A tryptophan on a strand of the divalent-cation tolerance protein CutA marks the site our antibody Fv addresses. Next to it lies a lysine, and nearby are acidic strand residues and a loop bearing serine, tyrosine, aspartate and leucine.

Target: MGSMQQEPVVILVTAGREEAAAIARTLVSEGCAACVNIIDVTSFYRWKGELCEDPEQLLIIKTTRDQSDATISRVRELHSYDLPEMILLPVVGGYLPYLQWFCDEVRR

Starting Fv: VH: QVQLQQWGAGLLKPSETLSLTCGVYGESLSKYYWSWVRQPPGKRLEWIGEIHRTGSTIYHPSLKSRVTISLDMSKNQFSLNLTSVTAADTAVYFCARGATPKHLRTDPWGQGTLVTVSS VL: DIQMTQSPSFVSASVGDRVTITCRASQGISILLAWYQQKPGKAPKLVIYAISNLHSGVPSRFSGSGSGTEFTLTISSLQPEDFATYYCQHYGKYSSFGQGTKLEIK

A model of the two together, with the target as the first chain:
């Protein structure tokens, strides 16, 4: 079975506790991502001149570059925030057997 | 679905205090900022101020000395008091949901209350 | 305090026309710019938030663009129900509205 080499990427997404797991479950079950880690975070930011502090969760979404736009769009549909944090990072290297499995699990 | 309904006296004499209440339905006050906006007849919308659940308020500087916005968490309502009214305070007053970084939409709005200050 | 200036103040246009309304801020306002439609006797309705995001239920003929201090609302093919007054709003600290643009359908 021939396939193009896919480039691994990571997408960082911040979400509230009440929806992070549902987003992660959907992305993996639909094949948008090979894996999603969720970690607890505390978000600090300024809004209208005030320091805000919110407990949230960070999703670490493992996917491929050719699926990244579709994955971002899917997260946008699932996410309740109007301005969700979604940051795309390249994977510049790693443990090659894991990276191969990672890319193979993303659809196609 | 979030809905805002507002009420309060619509006819005042000069020097009285304007007092309006906005009930919030379908969402907790604790999630957003909550705003008051007014529109004098035939004129532009004028933002009055807003309040967050922490008690933090932001008032338009021109009104700051006369304005108080308050929360009632037990009733899920917020209110506007504007002291020492004059004919210049005649306007339709609206309550509205204010934006947060997570929710940048500035809707819904209440139905509006015409407040007339007689001269 | 940030001043919002709209132009033009009045537009007379025909059904099917492309209409563009401009809003200028006295200083940079980041992404905190909304557009509202208001019909007589009614509360304003949100059309666009965060410069370019179409609010739910608003027809796709509406669009927003801009950055820094200059922003536009465009109606690509004007419909009779689009008759209204349109306002821009900066909704950061000390929110403020433009003076409005009245759109009249010929």
């Amino acid at each position: 079975m021939g396939s193009m080499q896919q480039e691994p990427v990571v997408i960082l997404v911040t979400a509230g506790r009440e929806e992070a797991a549902a987003i992660a479950r959907t992305l993996v079950s639909e094949g948008c991502a090979a894996c999603v880690n969720i970690i607890d975070v505390t978000s600090f930011y300024r809004w209208k001149g005030e320091l805000c502090e919110d407990p949230e969760q960070l999703l670490i979404i493992k996917t491929t570059r050719d699926q990244s736009d579709a994955t971002i769009s899917r997260v946008r549909e699932l996410h309740s925030y109007d301005l969700p944090e979604m940051i795309l990072l390249p994977v510049v290297g790693g443990y090659l057997p894991y990276l191969q499995w990672f890319c193979d699990e993303v659809r196609r | 679905q979030v809905q805002l309904q507002q009420w309060g006296a619509g006819l005042l004499k000069p020097s009285e205090t304007l007092s309006l209440t906005c009930g919030v339905y379908g969402e907790s006050l604790s999630k957003y900022y909550w705003s008051w906006v007014r529109q004098p007849p035939g004129k532009r919308l004028e933002w009055i101020g807003e309040i967050h659940r922490t008690g933090s308020t932001i008032y338009h500087p021109s009104l700051k000395s006369r304005v108080t916005i308050s929360l009632d968490m037990s009733k899920n309502q917020f209110s506007l008091n504007l002291t020492s009214v004059t004919a210049a305070d005649t306007a339709v007053y609206f309550c509205a949901r204010g934006a947060t970084p997570k929710h940048l939409r500035t809707d819904p709005w209440g139905q509006g209350t015409l407040v007339t200050v007689s001269s | 305090d940030i001043q919002m200036t709209q132009s033009p103040s009045f537009v007379s246009a025909s059904v099917g026309d492309r209409v563009t309304i401009t809003c200028r801020a006295s200083q940079g306002i980041s992404i905190l710019l909304a557009w509202y439609q208001q019909k007589p006797g009614k509360a304003p309705k949100l059309v666009i938030y965060a410069i370019s995001n179409l609010h739910s239920g608003v027809p796709s003929r509406f669009s927003g663009s801009g950055s820094g201090t200059e922003f536009t609302l465009t109606i690509s093919s004007l419909q009779p129900e689009d008759f209204a007054t349109y306002y821009c709003q900066h909704y950061g600290k000390y929110s403020s509205f433009g003076q409005g643009t009245k759109l009249e359908i010929k």

All structures and effects here are model predictions, untested by experiment. Numbering is sequential along each chain; binder residues carry VH or VL, and all others belong to CutA.

At the start, VH Tyr33 and VL Leu32 lie against Trp47, VH Glu50 pairs with Lys48, and CDR-H3 spans from Trp47 to Asp82. Each mutant is built on the best design so far, the reference, and compared with it.

## Mutant 1

Q: What follows from VH Lys102Asp in CDR-H3 and VL Tyr91Ile in CDR-L3?

A: The pair is predicted to destabilize the complex. VH Lys102 forms salt bridges with Asp54 and Glu56 and rests on Tyr81, whereas VL Tyr91 only grazes Lys48. An aspartate would probably repel those acids, although the mutant yields no reliable structure to inspect.

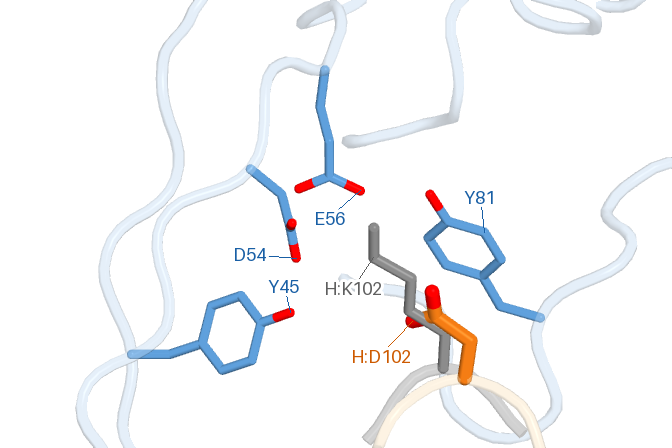
VH Lys102Asp is shown with the old side chain gray, the new one orange, and target Tyr45, Asp54, Glu56 and Tyr81 blue. The close-ups each come from a single predicted structure, whose polar contacts are dashed; a bond that most other predictions lack is treated as absent in the text.

## Mutant 2

Q: Do asparagines help, with VH Tyr33Asn in CDR-H1 and VL Tyr91Asn and VL Gly92Asn in CDR-L3?

A: The calculation is about indifferent. VH Asn33 gives up most of the tyrosine's contact with Trp47, while VL Asn91 gains a hydrogen bond to Lys48 and VL Asn92 stays peripheral. Gains and losses, here and elsewhere, seem to cancel.

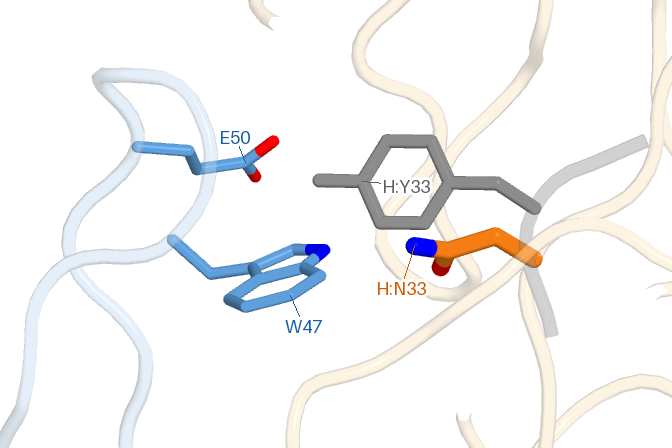
VH Tyr33Asn appears with target Trp47 and Glu50.

## Mutant 3

Q: How about VH Ala99Asp and VH Lys102Ala in CDR-H3, with VL Lys93Tyr in CDR-L3?

A: This mutant is disfavored by the calculation and cannot be placed with confidence. Alanine is too short to reach Asp54 and Glu56. The other mutations may also disturb the backbone hydrogen bond of VH Ala99 to Trp47 and the packing of VL Lys93 against Lys48.

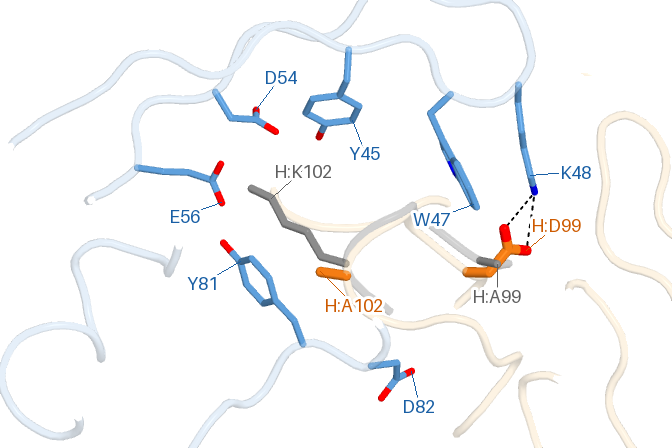
VH Lys102Ala and VH Ala99Asp are drawn with target Trp47, Lys48, Asp54 and Glu56.

## Mutant 4

Q: What if VH Ile58Glu in CDR-H2 joins VH His103Lys and VH Leu104His in CDR-H3?

A: Predicted stability hardly moves. VH Lys103 hydrogen-bonds to the Ser80 backbone, and VH His104 keeps the leucine's contacts with Trp47, Asp82 and Leu83. Perhaps offsetting the gain, VH Glu58 leaves Lys48 and VH Lys102 loses its bridge to Glu56.

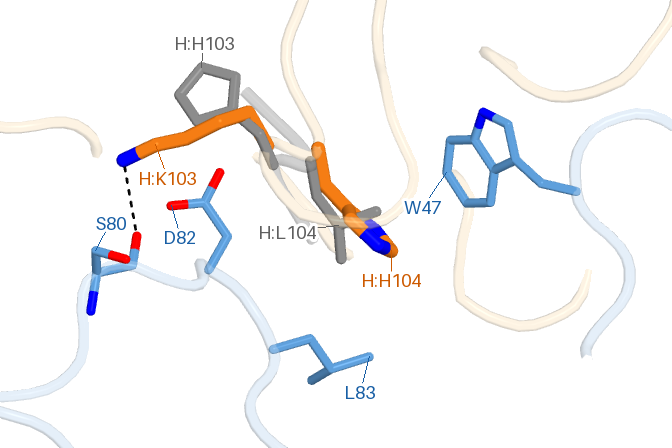
VH Leu104His and VH His103Lys appear with target Trp47, Ser80, Asp82 and Leu83.

## Mutant 5

Q: How do VH Thr100Ser and VH Lys102Gly fare alongside the framework mutation VL Tyr49Trp?

A: They are predicted to destabilize the complex, and no dependable pose emerges. Glycine removes the side chain that serves Asp54, Glu56 and Tyr81, and may loosen CDR-H3. VH Thr100 only brushes Trp47, but VL Tyr49 lies against Asp82, where a larger ring could also matter.

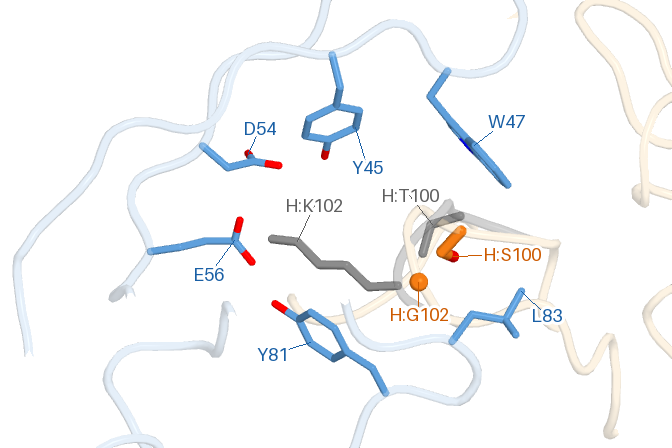
VH Lys102Gly and VH Thr100Ser are shown with target Trp47, Asp54, Glu56 and Tyr81.

## Mutant 6

Q: What comes of one mutation in each VH loop: VH Tyr33Gln, VH His52Phe and VH His103Tyr?

A: The combination is favored by the calculation and becomes the reference. VH Phe52 settles against target Glu50 and Cys52, where histidine had no lasting contact. VH Tyr103, replacing a residue that skimmed Asp82, hydrogen-bonds to Ser80 and lies against Ser80 and Tyr81. VH Gln33 trades packing on Trp47 for a hydrogen bond. The larger rings plausibly cover unused surface, though no mutation is isolated.

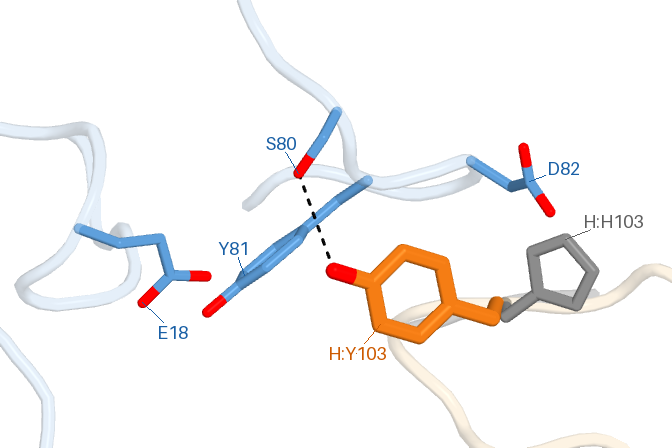
VH His103Tyr appears with target Glu18, Ser80, Tyr81 and Asp82.

## Mutant 7

Q: Suppose we swap those rings, with VH Phe52Tyr and VH Tyr103Phe, and add VH Arg105Leu?

A: The calculation strongly disfavors this, leaving the pose uncertain. VH Phe103 lacks a hydroxyl to offer Ser80, VH Leu105 cannot keep the arginine's salt bridge to Asp82, and VH Tyr52 might crowd target Glu50 and Cys52. Any of these could contribute.

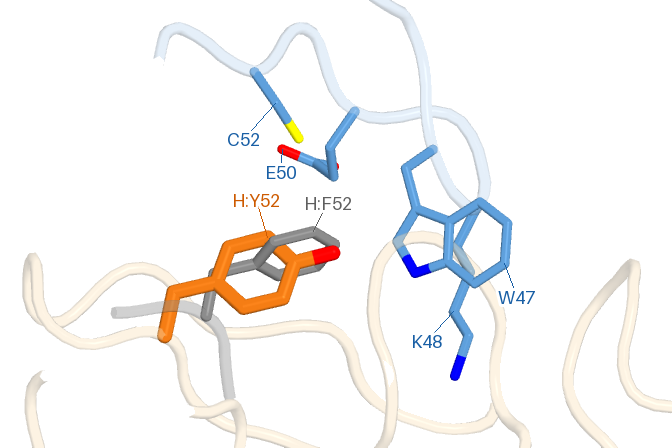
VH Phe52Tyr is laid onto the earlier design's pose, with target Trp47, Lys48, Glu50 and Cys52.

## Mutant 8

Q: What do you expect from VH Glu50Trp in CDR-H2 with VH Lys102Pro?

A: A large destabilization is predicted, with no trustworthy structure. The mutations remove the charges that pair with Lys48, Asp54 and Glu56. Proline also constrains the backbone and lacks an amide hydrogen, which may upset the main-chain hydrogen bond with Asp82.

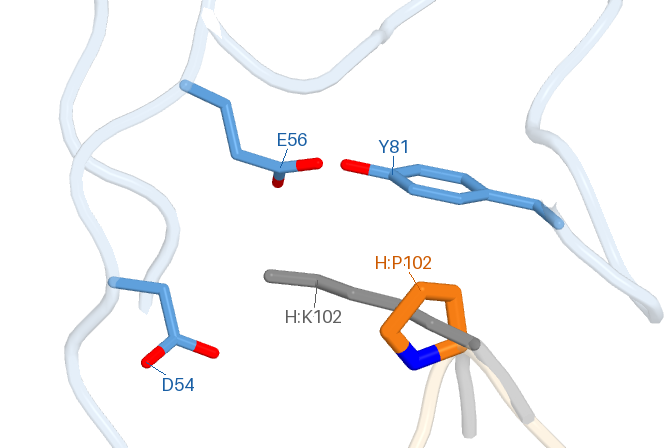
VH Lys102Pro is drawn with target Asp54, Glu56 and Tyr81.

## Mutant 9

Q: And VH Lys102Met, with VH Ile58Val and, in CDR-L1, VL Leu32Phe?

A: The calculation finds this about level with the reference, which stays. VH Met102 loses the salt bridges but lies against Tyr45 and Tyr81 and pairs its backbone with Asp82 and Leu83. VH Val58 shifts from Lys48 to target Glu50, and VL Phe32 remains on Trp47. Packing by a long, unbranched side chain can apparently stand in for the lysine's charge.

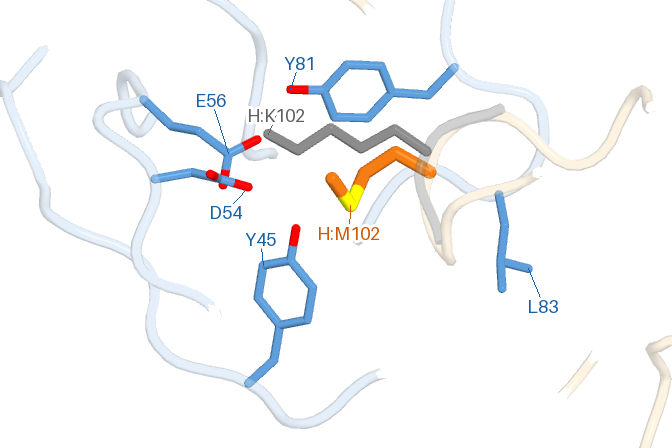
VH Lys102Met appears with target Tyr45, Asp54, Glu56, Tyr81 and Leu83.

## Mutant 10

Q: Where do VH Gln33Asp, VH Thr57Pro and VH Lys102Asp take us?

A: They are disfavored by the calculation, and the binding geometry is unresolved. Repulsion between VH Asp102 and target Asp54 and Glu56 is again plausible. The hydrogen bond from VH Gln33 to Trp47 is also at risk, and although VH Thr57 has no regular partner, proline could distort CDR-H2.

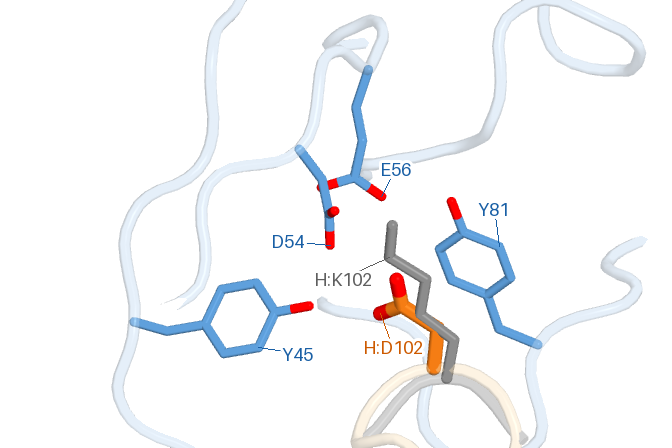
VH Lys102Asp is shown with target Tyr45, Asp54, Glu56 and Tyr81.

## Mutant 11

Q: Is there room for VH Pro101Arg in CDR-H3 and VL Tyr91Trp?

A: Together they are predicted to stabilize the complex greatly, giving a new reference. VH Arg101 keeps proline's packing on Tyr45 and Trp47 and adds a hydrogen bond to the Leu83 backbone. Arginine likely suits this spot because it can lie along rings while its tip donates hydrogen bonds. VL Trp91 exchanges a backbone hydrogen bond to Lys48 for packing on Trp47 and Lys48. Elsewhere, VH Lys102 gains a backbone bond with Leu83 and VH Gln33 loses its bond to Trp47. The credit cannot be divided between the mutations.

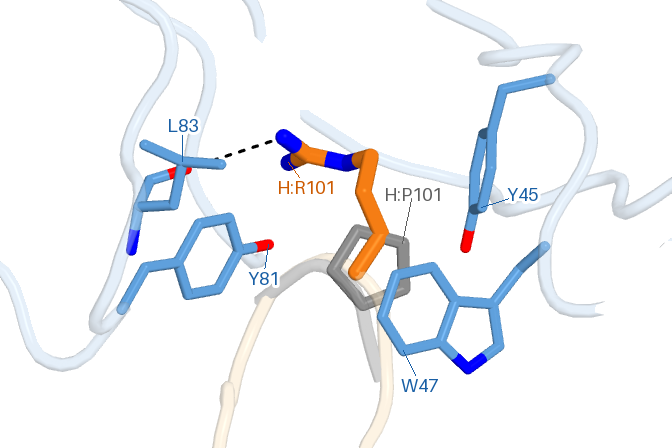
VH Pro101Arg appears with target Tyr45, Trp47, Tyr81 and Leu83.

## Mutant 12

Q: What happens with VH Ser56Gly in CDR-H2, VH Arg101Gly and VL Tyr49Phe?

A: The mutant is heavily disfavored by the calculation. VH Gly101 scarcely reaches Tyr45, Trp47 or Leu83. VL Phe49 still covers Asp82, and VH Gly56 forfeits only a faint contact with target Glu50, so the missing arginine is the likeliest cause.

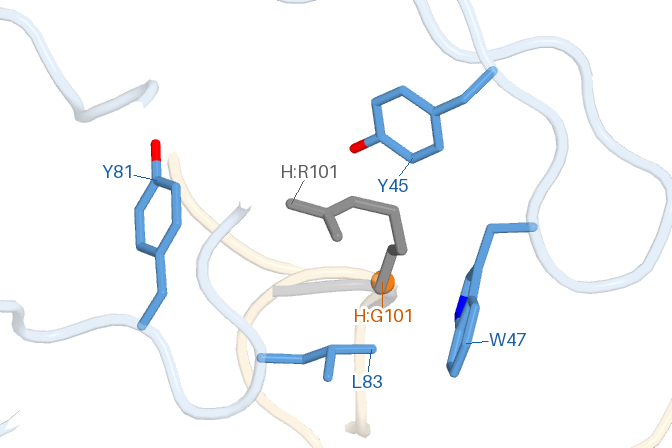
VH Arg101Gly is drawn with target Tyr45, Trp47, Tyr81 and Leu83.

## Mutant 13

Q: How does the site respond to VH Glu50Asn, VH Ser56Leu and VH Lys102Leu?

A: The set is predicted to destabilize the complex severely, and no convincing pose is found. VH Ser56 makes little contact, but the other mutations remove the charged partners of Lys48, Asp54 and Glu56 at once. Branched leucine may also fit less well than methionine.

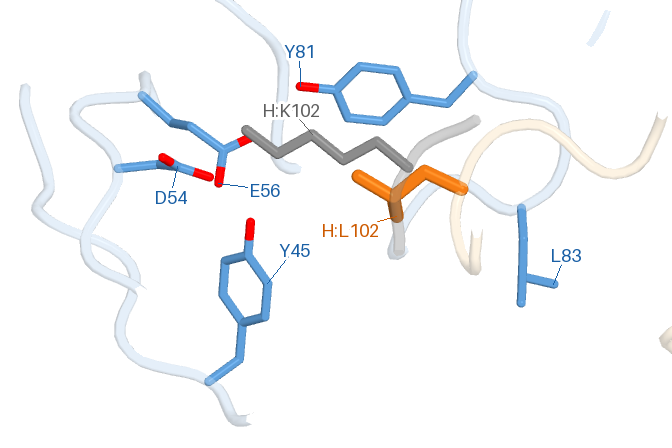
VH Lys102Leu appears with target Tyr45, Asp54, Glu56 and Tyr81.

## Mutant 14

Q: What is the effect of VH Arg105Lys, VL Leu32Ile and VL Gly92Thr?

A: Computed stability is essentially unchanged, and the reference stands. VH Lys105 preserves the salt bridge to Asp82, VL Ile32 still meets Trp47, and VL Thr92 merely skims Lys48 and Gly49. Similar chemistry appears to do a similar job.

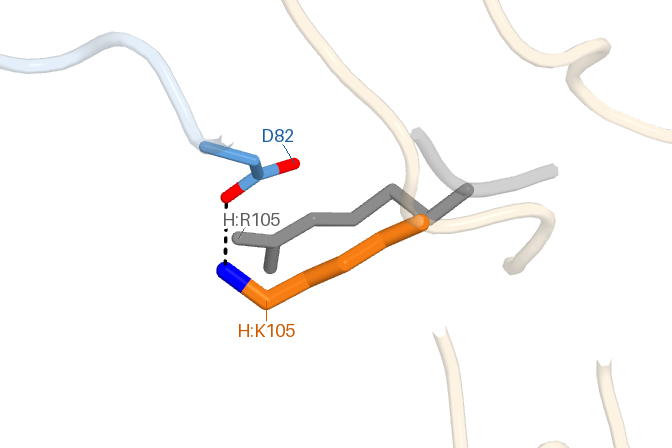
VH Arg105Lys is shown with target Asp82.

## Mutant 15

Q: What about VH Ser56Arg, with VL Trp91Asp and VL Tyr94Pro in CDR-L3?

A: The calculation favors this mutant, and all three mutations pass into the reference. VH Arg56 turns a glancing contact with target Glu50 into a salt bridge, and VL Lys93 now pairs with the same acid. VL Asp91 gives up packing on Trp47 and Lys48 for a salt bridge to Lys48. VL position 94 has no persistent contact before or after. Matching these neighbouring opposite charges probably explains the gain.

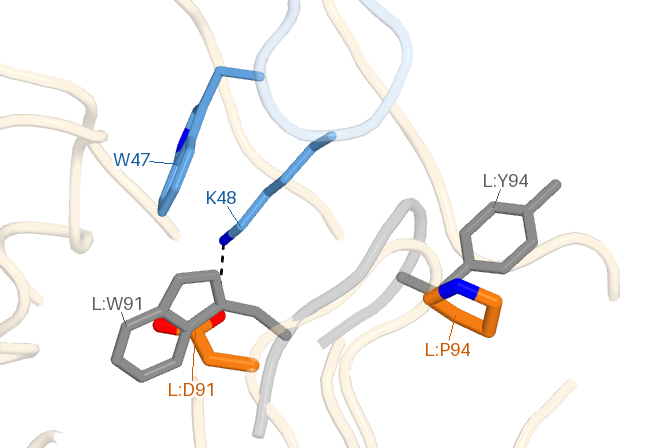
VL Trp91Asp and VL Tyr94Pro appear with target Trp47 and Lys48.

## Mutant 16

Q: How does CDR-H3 take VH Ala99Glu, VH Arg101His and VH Tyr103Arg?

A: These are predicted to destabilize the complex sharply. VH Glu99 keeps the backbone bond to Trp47. VH His101 stays on Tyr45 and Trp47 but hydrogen-bonds to Tyr45 instead of Leu83, and VH Arg103 abandons Ser80 and Tyr81. The pose shifts, and VH Phe52 and VH Ile58 lose packing, suggesting that CDR-H3 helps position CDR-H2.

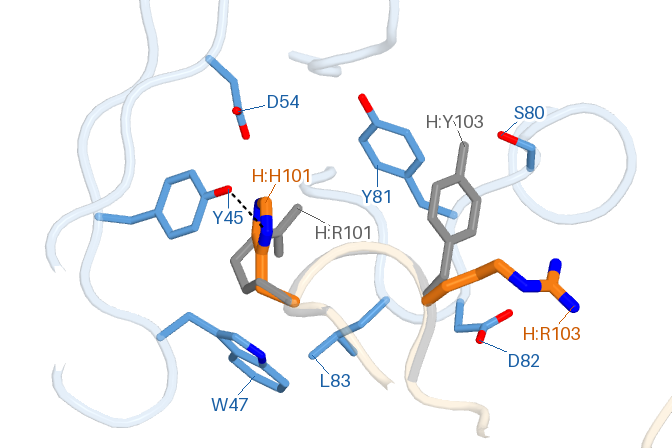
VH Arg101His and VH Tyr103Arg are drawn with target Tyr45, Trp47, Ser80, Tyr81 and Leu83.

## Mutant 17

Q: What would you predict for VH Arg53His in CDR-H2, VH Arg101Tyr and VH Tyr103Val?

A: They are strongly disfavored by the calculation, with no secure placement of the Fv. VH Arg53 bridges to Asp54 and hydrogen-bonds to the Glu53 backbone, a reach histidine probably lacks. VH Tyr101 may miss Leu83, and VH Val103 has no hydroxyl for Ser80. We cannot separate these costs.

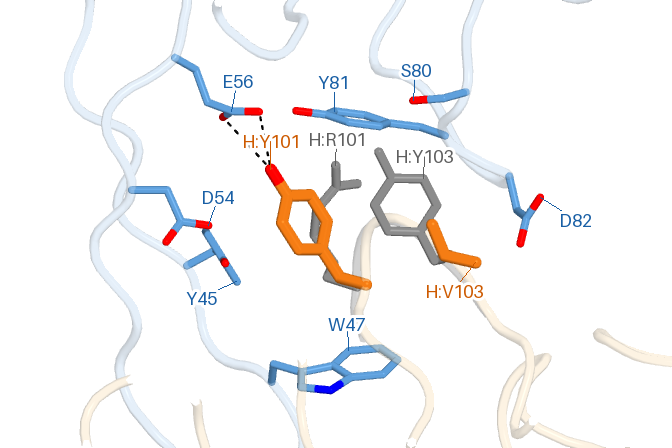
VH Arg101Tyr and VH Tyr103Val appear with target Tyr45, Trp47, Ser80 and Tyr81.

## Mutant 18

Q: And if VH Arg53His comes with VH Phe52Leu and VL Leu32Asn?

A: This combination is predicted to destabilize the complex. VH Leu52 loses the ring's contacts with target Trp47, Glu50 and Cys52, VH His53 lets go of Glu53 and Asp54, and VL Asn32 only grazes Trp47. The replacements seem too short or too polar to maintain the interface.

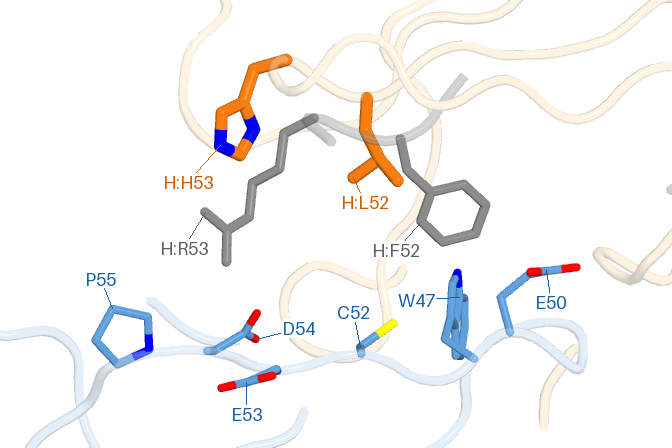
VH Phe52Leu and VH Arg53His are shown with target Trp47, Glu50, Cys52, Glu53 and Asp54.

## What CutA asks of a binder

The best design is mutant 15, strongly favored by the calculation over the start. It carries VH Tyr33Gln, VH His52Phe, VH Ser56Arg, VH Pro101Arg, VH His103Tyr, VL Tyr91Asp and VL Tyr94Pro.

Final Fv: VH: QVQLQQWGAGLLKPSETLSLTCGVYGESLSKYQWSWVRQPPGKRLEWIGEIFRTGRTIYHPSLKSRVTISLDMSKNQFSLNLTSVTAADTAVYFCARGATRKYLRTDPWGQGTLVTVSS VL: DIQMTQSPSFVSASVGDRVTITCRASQGISILLAWYQQKPGKAPKLVIYAISNLHSGVPSRFSGSGSGTEFTLTISSLQPEDFATYYCQHDGKPSSFGQGTKLEIK

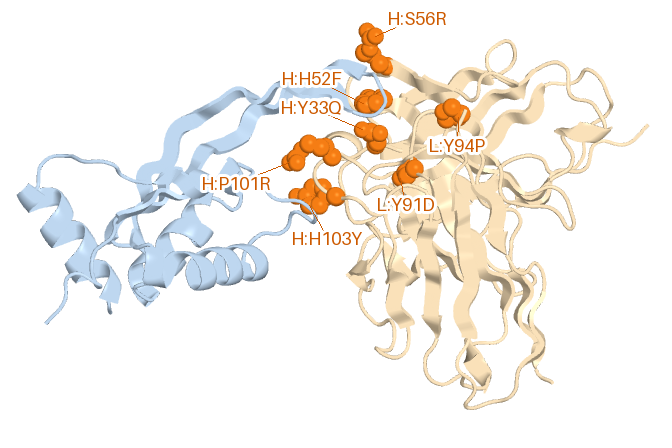
The whole final complex shows the target in pale blue, the binder in pale orange and side chains that differ from the start as orange spheres.

Because mutations come in groups, preferences at single positions are inferences. In CDR-H3, the predictions favor arginine at VH 101 to span Tyr45, Trp47 and the Leu83 backbone, and tyrosine at VH 103 for Ser80 and Tyr81. They favor a long, unbranched residue at VH 102, with lysine pairing with Asp54 and Glu56 or methionine packing instead, and either arginine or lysine at VH 105 for Asp82.

Around Trp47, they favor nonpolar cover from phenylalanine at VH 52 and leucine, isoleucine or phenylalanine at VL 32. Beyond it they favor complementary charges: acids at VH 50 and VL 91 for Lys48, and arginines at VH 53 and VH 56 for target Asp54 and Glu50, respectively.

They disfavor designs with an acidic, tiny or branched residue or a proline at VH 102, those that remove the charge at VH 50 or VH 105, and those that shorten the side chains at VH 52, VH 53, VH 101 or VH 103.